# Substitutions in a minibinder against a phage protein

The target is a phage protein, or possibly one domain of it.

Target sequence: MEIHLDTLDFNELTLKDNNGNTQTFNIHDELKLSEYTIQDEMYQQSSKFAWWASLKERVSNYAEAEQRKLEKIGAQLNLQIRAQYEQQGKKPTKDQVESAVFLSDEYQQQAKVVEAWNYREKQLHYIVKAFETRTTMLVQISAELRQTNKNGGVTNPFTH

Starting binder sequence: DLELSFSSSDDGDEEAEIYDLIFEAHNLLKKKMRNGNGSREIRRKRRIFLSYAQAFMNGDSDKEDAKEDLKELIKELQ

Modelled complex:
């Protein structure tokens, strides 16, 4: 199975599953706080939050798996490098071996994979936390609209 | 099996910074409201916070303005 990366635009998230199904999310649309759609936003809040929190958990699991793979690669390289020194009749220092592992192409390639997954997890952390904060914001916007309607007008409390 | 694509540009890092400011301001306001002080001034600052957060989260704000405004609000809340 081939995995395809599809990056379209700033502030977009693209997901592709094993079935080839692609979903693209605009993060601002997901977190929208519009007075004109407030009822829809409030109705969707808990299910959107749960979905994004679940995605973050899945990504955390992928990041952990890639980190464990990096640790395995490091251990394998450590043994190979020590064997190479032994064949030369040399006894390496710990620092020499650790530096050689770190600079190895195989180690660096996997380290970049780990870094990419950690970045994805960090971004999802911000999205999930924004949904937590959004719960309070939706309640306050709704309360302000009720107060405005009670005073005989429809005014978004956040009008420019 | 799961493919994810996020922006990896400097703009993504700047948005993360602004979210951190939003979370900090929100937490400061929660503490002041929870201390039994729903004063007019604290409620006014919460409305200002909601305005800043709404503009940014809707994609309607200049990122540098959002950053500066939130930092000033946080300073006033400390």
């Amino acid at each position: 199975m081939e995995i395809h990366l599809d990056t379209l635009d700033f502030n977009e998230l693209t997901l592709k599953d094993n079935n080839g199904n692609t979903q693209t999310f605009n993060i601002h649309d997901e977190l929208k706080l519009s007075e004109y759609t407030i009822q829809d936003e409030m109705y969707q809040q808990s299910s959107k939050f749960a979905w994004w929190a679940s995605l973050k958990e899945r990504v955390s699991n992928y990041a952990e798996a890639e980190q464990r793979k990096l640790e395995k690669i490091g251990a394998q390289l450590n043994l190979q490098i020590r064997a190479q020194y032994e064949q030369q009749g040399k006894k390496p220092t710990k620092d020499q071996v650790e530096s050689a592992v770190f600079l190895s192409d195989e180690y660096q390639q996997q380290a970049k994979v780990v870094e990419a997954w950690n970045y994805r997890e960090k971004q999802l952390h911000y999205i999930v936390k924004a949904f937590e904060t959004r719960t309070t914001m939706l309640v306050q916007i709704s309360a302000e609209l009720r107060q405005t309607n009670k005073n005989g007008g429809v005014t978004n409390p956040f009008t420019h | 099996d799961l493919e994810l694509s996020f922006s990896s540009s400097d703009d993504g890092d700047e948005e993360a910074e602004i979210y951190d400011l939003i979370f900090e301001a929100h937490n400061l306001l929660k503490k002041k409201m929870r201390n039994g002080n729903g004063s007019r001034e604290i409620r006014r600052k919460r409305r200002i916070f909601l305005s800043y957060a709404q503009a940014f989260m809707n994609g309607d704000s200049d990122k540098e303005d959002a950053k500066e405004d939130l930092k000033e609000l946080i300073k006033e809340l400390q």

All structures and binding effects here are computed rather than measured, and may be mistaken.

Design 1. If Leu2→Tyr is made in the starting binder, which is the first working design, binding is likely to be comparable. Leu2, in the binder's N-terminal loop, lies against target Tyr62, whereas the tyrosine reaches target Met1 and Trp117, and a few contacts elsewhere lapse. The loop appears to trade one nonpolar resting place for another. Leu2 is kept.

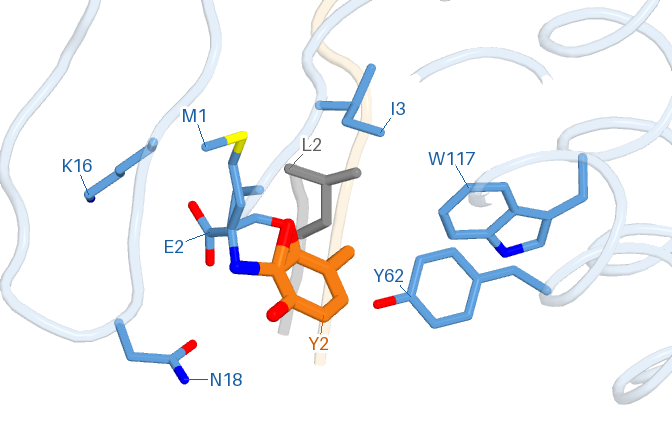
Leu2→Tyr, with the old side chain in gray, the new one in orange and target residues, including Met1, Tyr62 and Trp117, in blue. The close-ups each come from a single predicted structure, whose polar contacts are dashed; the text goes by what most predictions agree on, which may be fewer bonds.

Design 2. When Ser5→Asn is introduced, predicted binding holds steady. Either residue pairs with target Thr14 through a backbone-to-backbone hydrogen bond, which probably explains the tolerance. Binder Ser7 gains a similar bond to target Glu12 without evident benefit, and Ser5 stays.

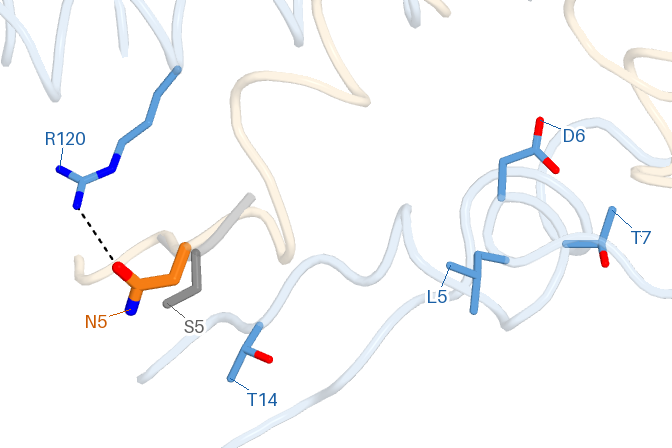
Ser5→Asn near target Asp6, Thr7 and Thr14.

Design 3. For the Ser5→Thr + Asn58→Asp variant, the predicted affinity declines. In the working design, Ser5 pairs with target Thr14, while Asn58, on the binder's second helix, touches target Leu33 and hydrogen-bonds to its backbone. The variant cannot be placed reliably on the target, so its contacts are unknown and this design alone cannot separate the substitutions. Both are dropped.

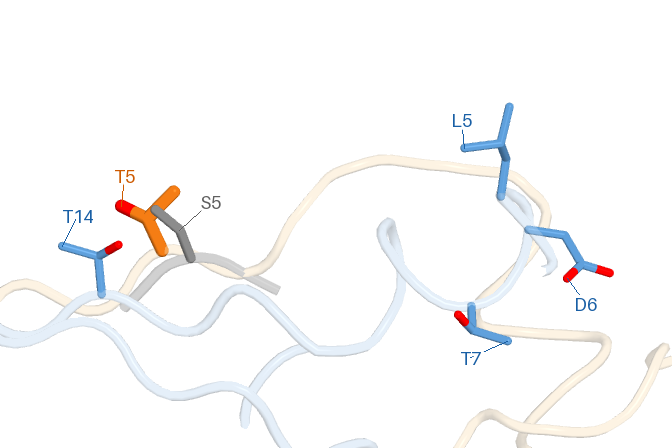
Ser5→Thr near target Leu5, Asp6, Thr7 and Thr14.

Design 4. Computationally, the binder carrying only Asn58→Asp binds less favorably than the working design. Its placement is again uncertain, so this substitution is enough to account for the previous result. The asparagine amide can donate a hydrogen bond to a backbone carbonyl, whereas a charged aspartate cannot, and losing the link to target Leu33 is a plausible cause. Asn58 is retained.

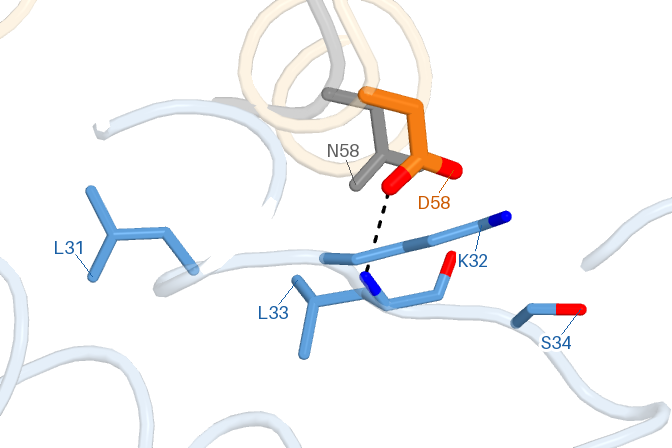
Asn58→Asp beside target Leu31, Lys32, Leu33 and Ser34.

Design 5. If Leu2→Asp is made, binding is expected to be about the same. The aspartate gives up target Tyr62 and finds no lasting partner. The binder shifts, and its Leu4 loses contact with target Val59 and a backbone hydrogen bond to target Arg120. With leucine, tyrosine and aspartate faring alike, position 2 seems to contribute little, and the working design is unchanged.

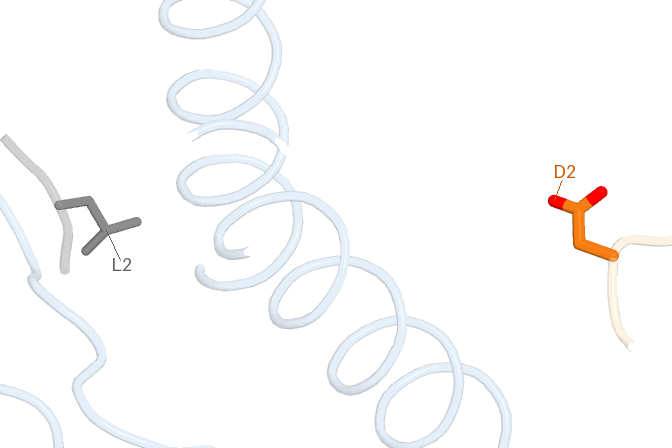
Leu2→Asp, with the old binder laid onto the new pose and no target residue close enough to draw.

Design 6. When Phe6→Tyr is introduced, predicted binding improves. Phe6, in the N-terminal loop, nestles among target Leu13, Tyr119, Arg120, Gln123, Leu124 and Ile127, whereas the tyrosine touches only target Ala116. An added hydroxyl could disfavor that largely nonpolar site, but the reduced contact does not explain the gain. Tyr6 enters the working design.

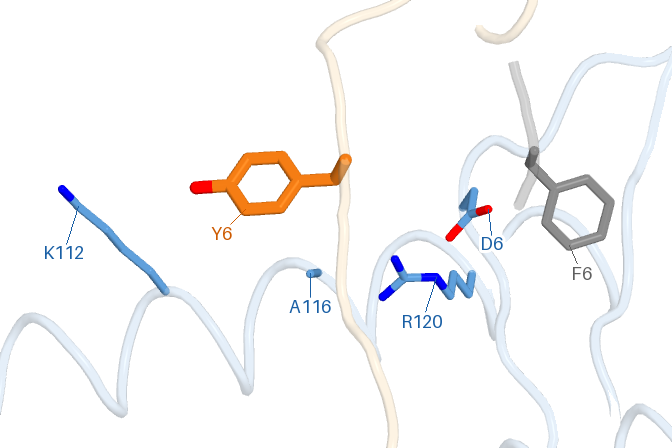
Phe6→Tyr near target Ala116 and Arg120, with the old binder laid onto the new pose.

Design 7. For the Tyr19→Phe + Gln54→Met variant, the predicted affinity improves greatly. On the first helix, Phe19 keeps the tyrosine's contacts with target Phe10, Leu31 and Ala130 and adds target Tyr126. On the second, Met54 gives up the glutamine's hydrogen bond to the backbone of target Leu33, but still touches that residue and also reaches target Phe158. Each substitution removes a polar group from hydrophobic surroundings, which may make burial easier, although neither is tested alone. Both are carried forward.

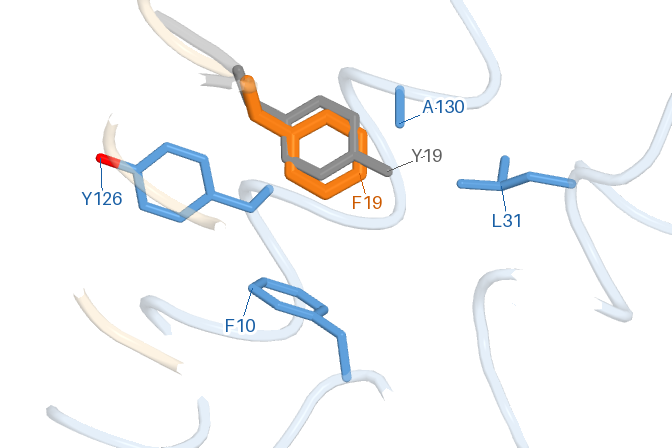
Tyr19→Phe among target Phe10, Leu31, Tyr126 and Ala130.

Design 8. In the computation, the binder carrying Glu3→Ser + Gly59→Gln compares unfavorably with the working design. Glu3 only grazes target Ile3, His4 and Lys16, and the serine holds no steady contact. Gly59, in the loop after the second helix, just brushes target His28, while the glutamine rests against it and hydrogen-bonds to target Asn11. Binder Asn58, however, loses contact with target Lys32. The mixed changes do not clearly explain the decline, and neither substitution is kept.

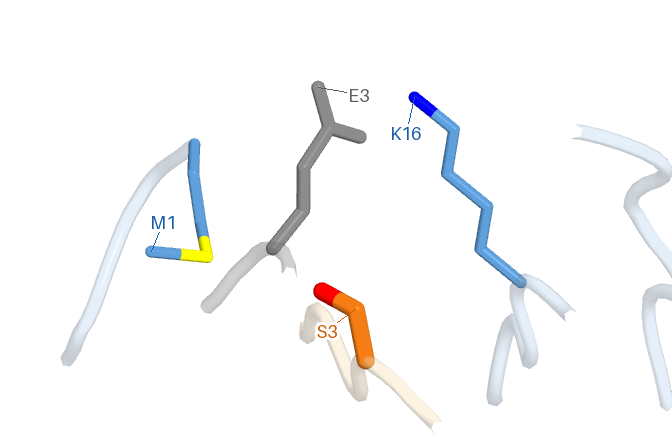
Glu3→Ser near target Met1 and Lys16, with the old binder laid onto the new pose.

Design 9. If Arg46→Asp + Phe56→Thr is made, binding is predicted to be much poorer. Both positions lie on the second helix: Arg46 rests against target Gln140 and forms a salt bridge with target Glu144, while Phe56 touches target His28 and bonds to it through the backbone. No dependable pose emerges for the variant. Aspartate would bring a like charge toward Glu144, and threonine is smaller and less suited to a helix, so either could be responsible. The pair is discarded.

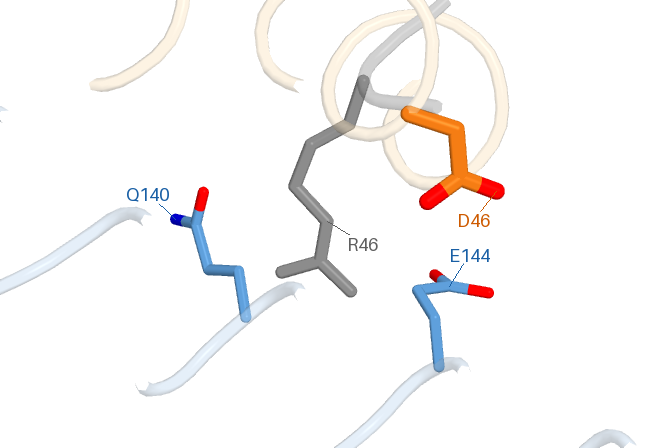
Arg46→Asp near target Gln140 and Glu144, with the variant laid onto the earlier design's pose.

Design 10. When Glu15→Phe + Leu50→Ile is introduced, modelled binding declines. On the first helix, Phe15 still touches target Phe10 and His28 but cannot make the glutamate's hydrogen bond to His28. On the second, Ile50 keeps the leucine's partners, target Met137, Gln140, Ile141 and Phe158, although binder Met54 loses Phe158. The missing hydrogen bond is one candidate cause, and the branched shape of isoleucine is another. Neither substitution is adopted.

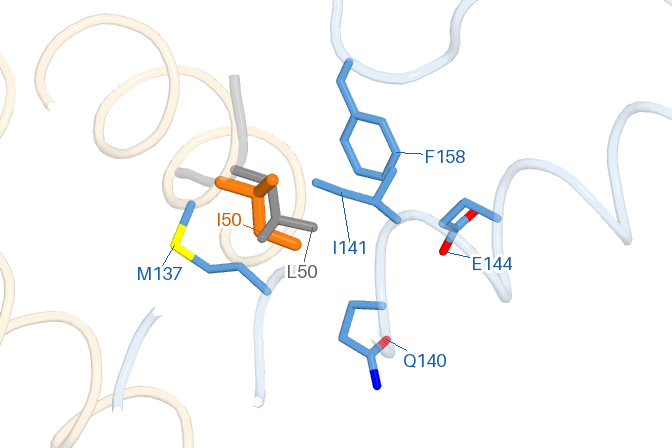
Leu50→Ile among target Met137, Gln140, Ile141 and Phe158.

Design 11. For the Ser51→Gly + Gly59→His variant, the computed affinity declines. Position 51 makes only glancing contact with target Phe158 in either form. His59 leans on target His28, while binder Leu2 loses contact with target Trp117. These changes explain little. Glycine at 51 may destabilize the second helix, or the following loop may need the backbone freedom of glycine at 59. The working design stands.

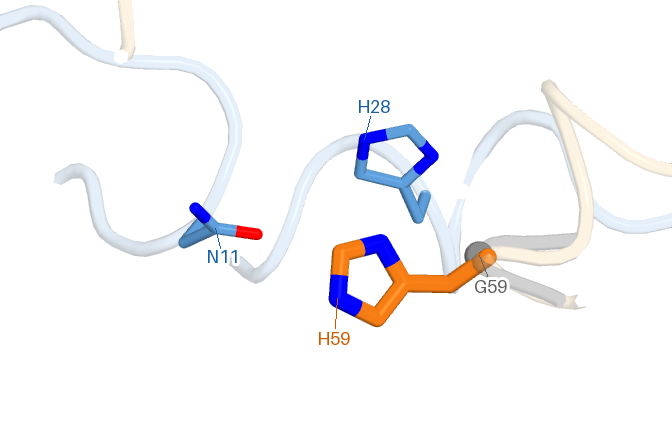
Gly59→His beside target Asn11 and His28.

Design 12. Computationally, the binder carrying Phe23→Tyr + Ala53→Ile binds less well than the working design. Phe23, on the first helix, covers target Tyr126, Lys129, Ala130 and Thr133, but the tyrosine has no stable partner. Ile53, on the second helix, touches target Met137 as the alanine does. The binder moves, breaking the hydrogen bond from its Glu15 to target His28 and drawing its Phe19 off target Leu31. Extra bulk at either position may crowd a close fit, and both substitutions are rejected.

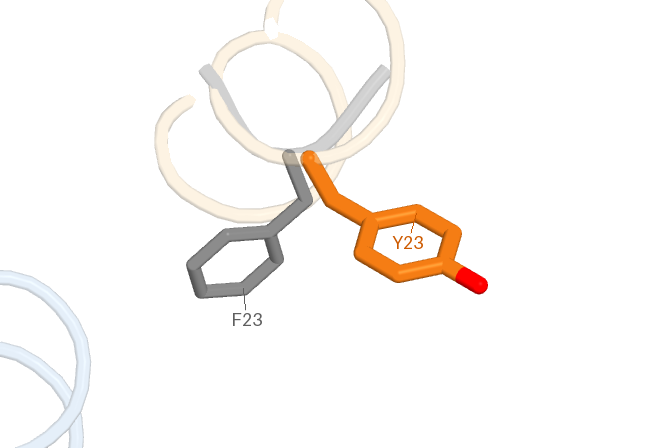
Phe23→Tyr, with the old binder laid onto the new pose and no target residue within drawing range.

Design 13. If Glu15→Arg is made, binding is expected to be far poorer. The arginine stays against target Phe10 and hydrogen-bonds to the backbone of target Thr7, but it leaves target His28, and binder Phe56 also stops resting on that histidine. Both replacements tried at position 15 lose the hydrogen bond to His28, suggesting that the site prefers an acceptor such as glutamate. Glu15 remains.

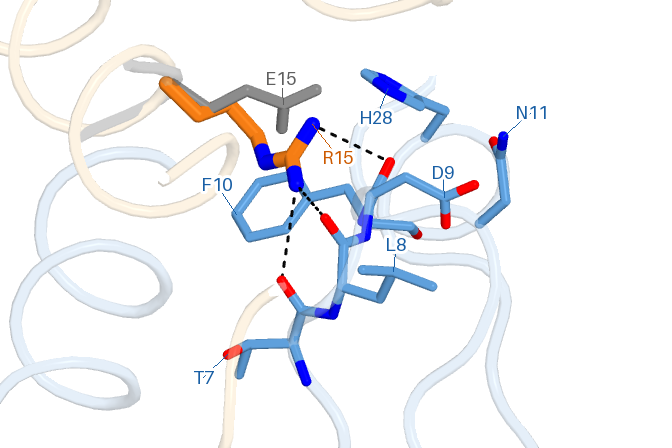
Glu15→Arg near target Thr7, Phe10 and His28.

Design 14. When Ala16→Ile + Asn58→His is introduced, predicted binding declines sharply. In the working design, Ala16 on the first helix sits against target Tyr126, and Asn58 touches target Lys32 while bonding to the backbone of target Leu33. The variant's position on the target is too uncertain to assign contacts. Isoleucine may be too large for the alanine's space, and histidine may not reproduce the asparagine's bonding geometry, but their effects cannot be separated. Neither is kept.

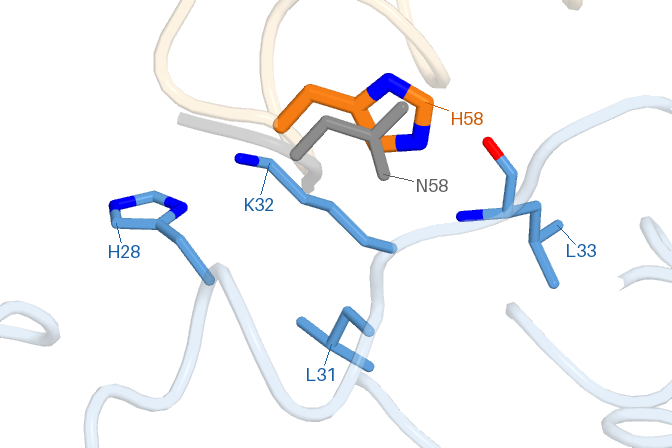
Asn58→His near target His28, Leu31, Lys32 and Leu33.

Design 15. For the Leu4→Ile + Leu50→Phe variant, the modelled affinity declines. Leu4, in the N-terminal loop, lies against target Ala116, Trp117 and Arg120, none of which the isoleucine holds. Phe50 keeps target Met137 and Gln140 but loses Ile141 and Phe158, so the rigid ring may fit this patch less well than leucine. Either loss of contact could matter, and both leucines stay.

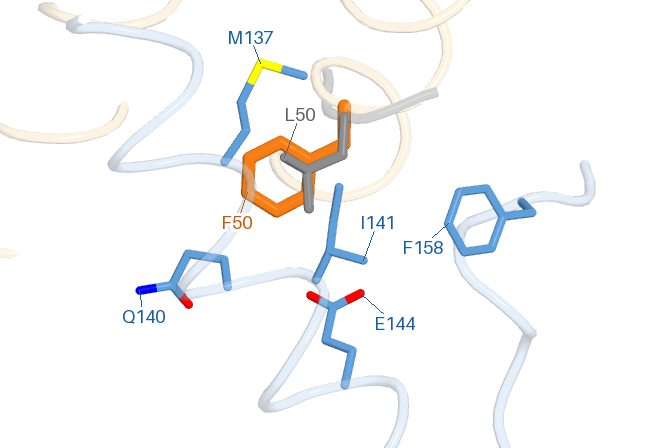
Leu50→Phe near target Met137, Gln140, Ile141 and Phe158.

Design 16. In the computation, the binder carrying Leu4→Gly binds comparably to the working design. Removing the side chain gives up target Ala116, Trp117 and Arg120 at no evident cost. These contacts therefore seem dispensable, making Phe50 the likelier cause of the previous decline, although Ile4 is never tested alone. The working design keeps Leu4.

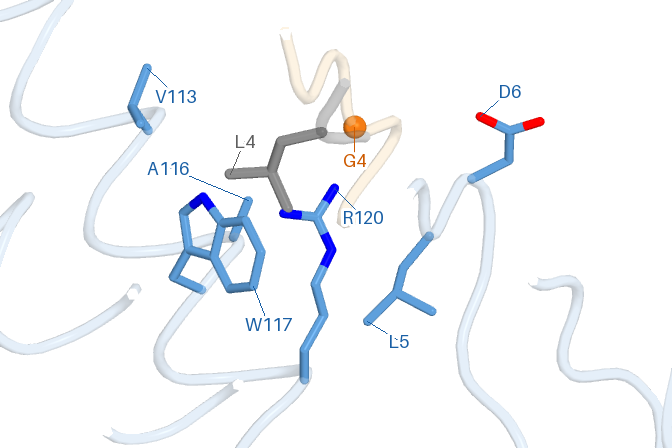
Leu4→Gly near target Ala116, Trp117 and Arg120.

Design 17. If Asp1→Ser + Met57→Phe is made, binding is predicted to be better. Asp1, at the binder's N-terminus, lies near the like-charged target Glu2, whereas the serine is neutral and makes no persistent contact. On the second helix, Phe57 preserves the methionine's backbone hydrogen bond to target His28 and its contacts with target Leu31 and Met137, and extends to target Ala130 and Arg134. Fuller packing, relief of repulsion or both may account for the gain. Both substitutions join the working design.

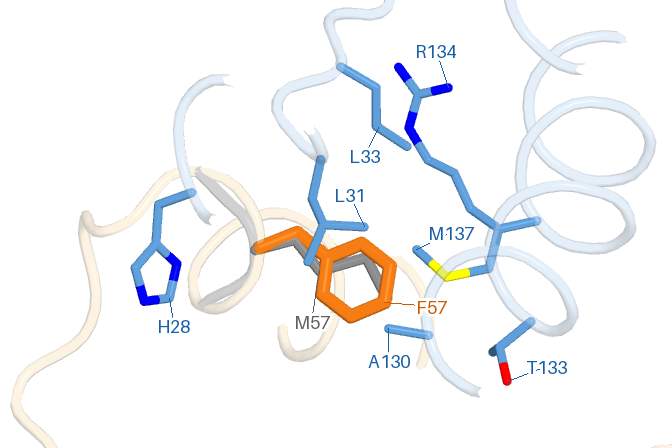
Met57→Phe among target His28, Leu31, Ala130, Arg134 and Met137.

Design 18. When Arg46→Met + Gly59→Glu is introduced, computed binding declines steeply. Met46 loses the arginine's contact with target Gln140 and its salt bridge to target Glu144, and only skims target Thr136. Glu59 settles against target His28. Binder Leu50 also parts from target Ile141 and Phe158, and binder Met54 from target Leu33. The salt bridge may help seat the second helix, but the substitution at 59 could share the blame. Both are discarded.

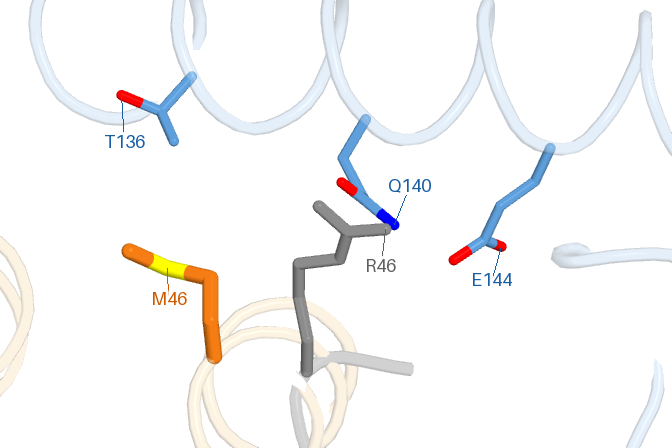
Arg46→Met near target Thr136, Gln140 and Glu144.

The best design overall is design 17, which carries Asp1→Ser + Phe6→Tyr + Tyr19→Phe + Gln54→Met + Met57→Phe. Its interface is modelled with confidence, and it is predicted to bind far better than the starting binder.

Final binder sequence: SLELSYSSSDDGDEEAEIFDLIFEAHNLLKKKMRNGNGSREIRRKRRIFLSYAMAFFNGDSDKEDAKEDLKELIKELQ

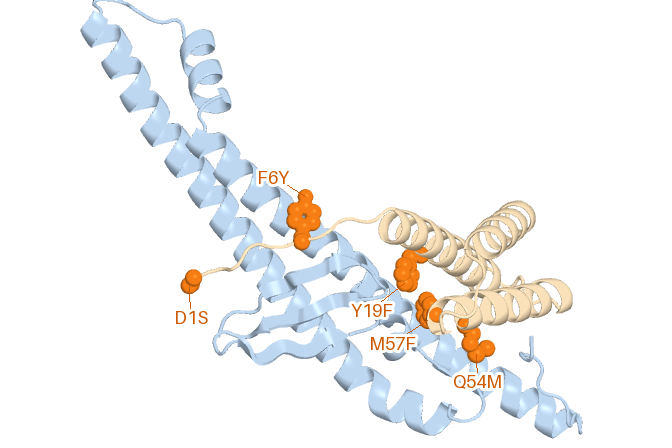
The whole final complex, with the target in pale blue, the binder in pale orange and side chains that differ from the start as orange spheres.

The predictions favor a hydrophobic face spanning the binder's helices. Phe19 and Phe23 cover the target surface around Tyr126 and Ala130, Phe57 reaches between target Leu31 and Met137, and Leu50 and Met54 meet target Ile141 and Phe158. Fit appears to matter as well as hydrophobicity: designs that enlarge Ala16 or Ala53, add a hydroxyl to Phe23 or reshape Leu50 all fare worse, though each carries a second substitution.

Around that face, the predictions favor specific polar partners: binder Glu15 for target His28, the amide of Asn58 for the backbone of target Leu33, and positively charged Arg46 for target Glu144. The clearest things to avoid are arginine at 15 and aspartate at 58, each unfavorable on its own. Replacing Arg46 or Gly59 also looks risky, on the evidence of paired substitutions. The binder's N-terminal loop matters less, tolerating changes at positions 2, 4 and 5, although tyrosine is favored over phenylalanine at 6 for reasons the contacts leave open.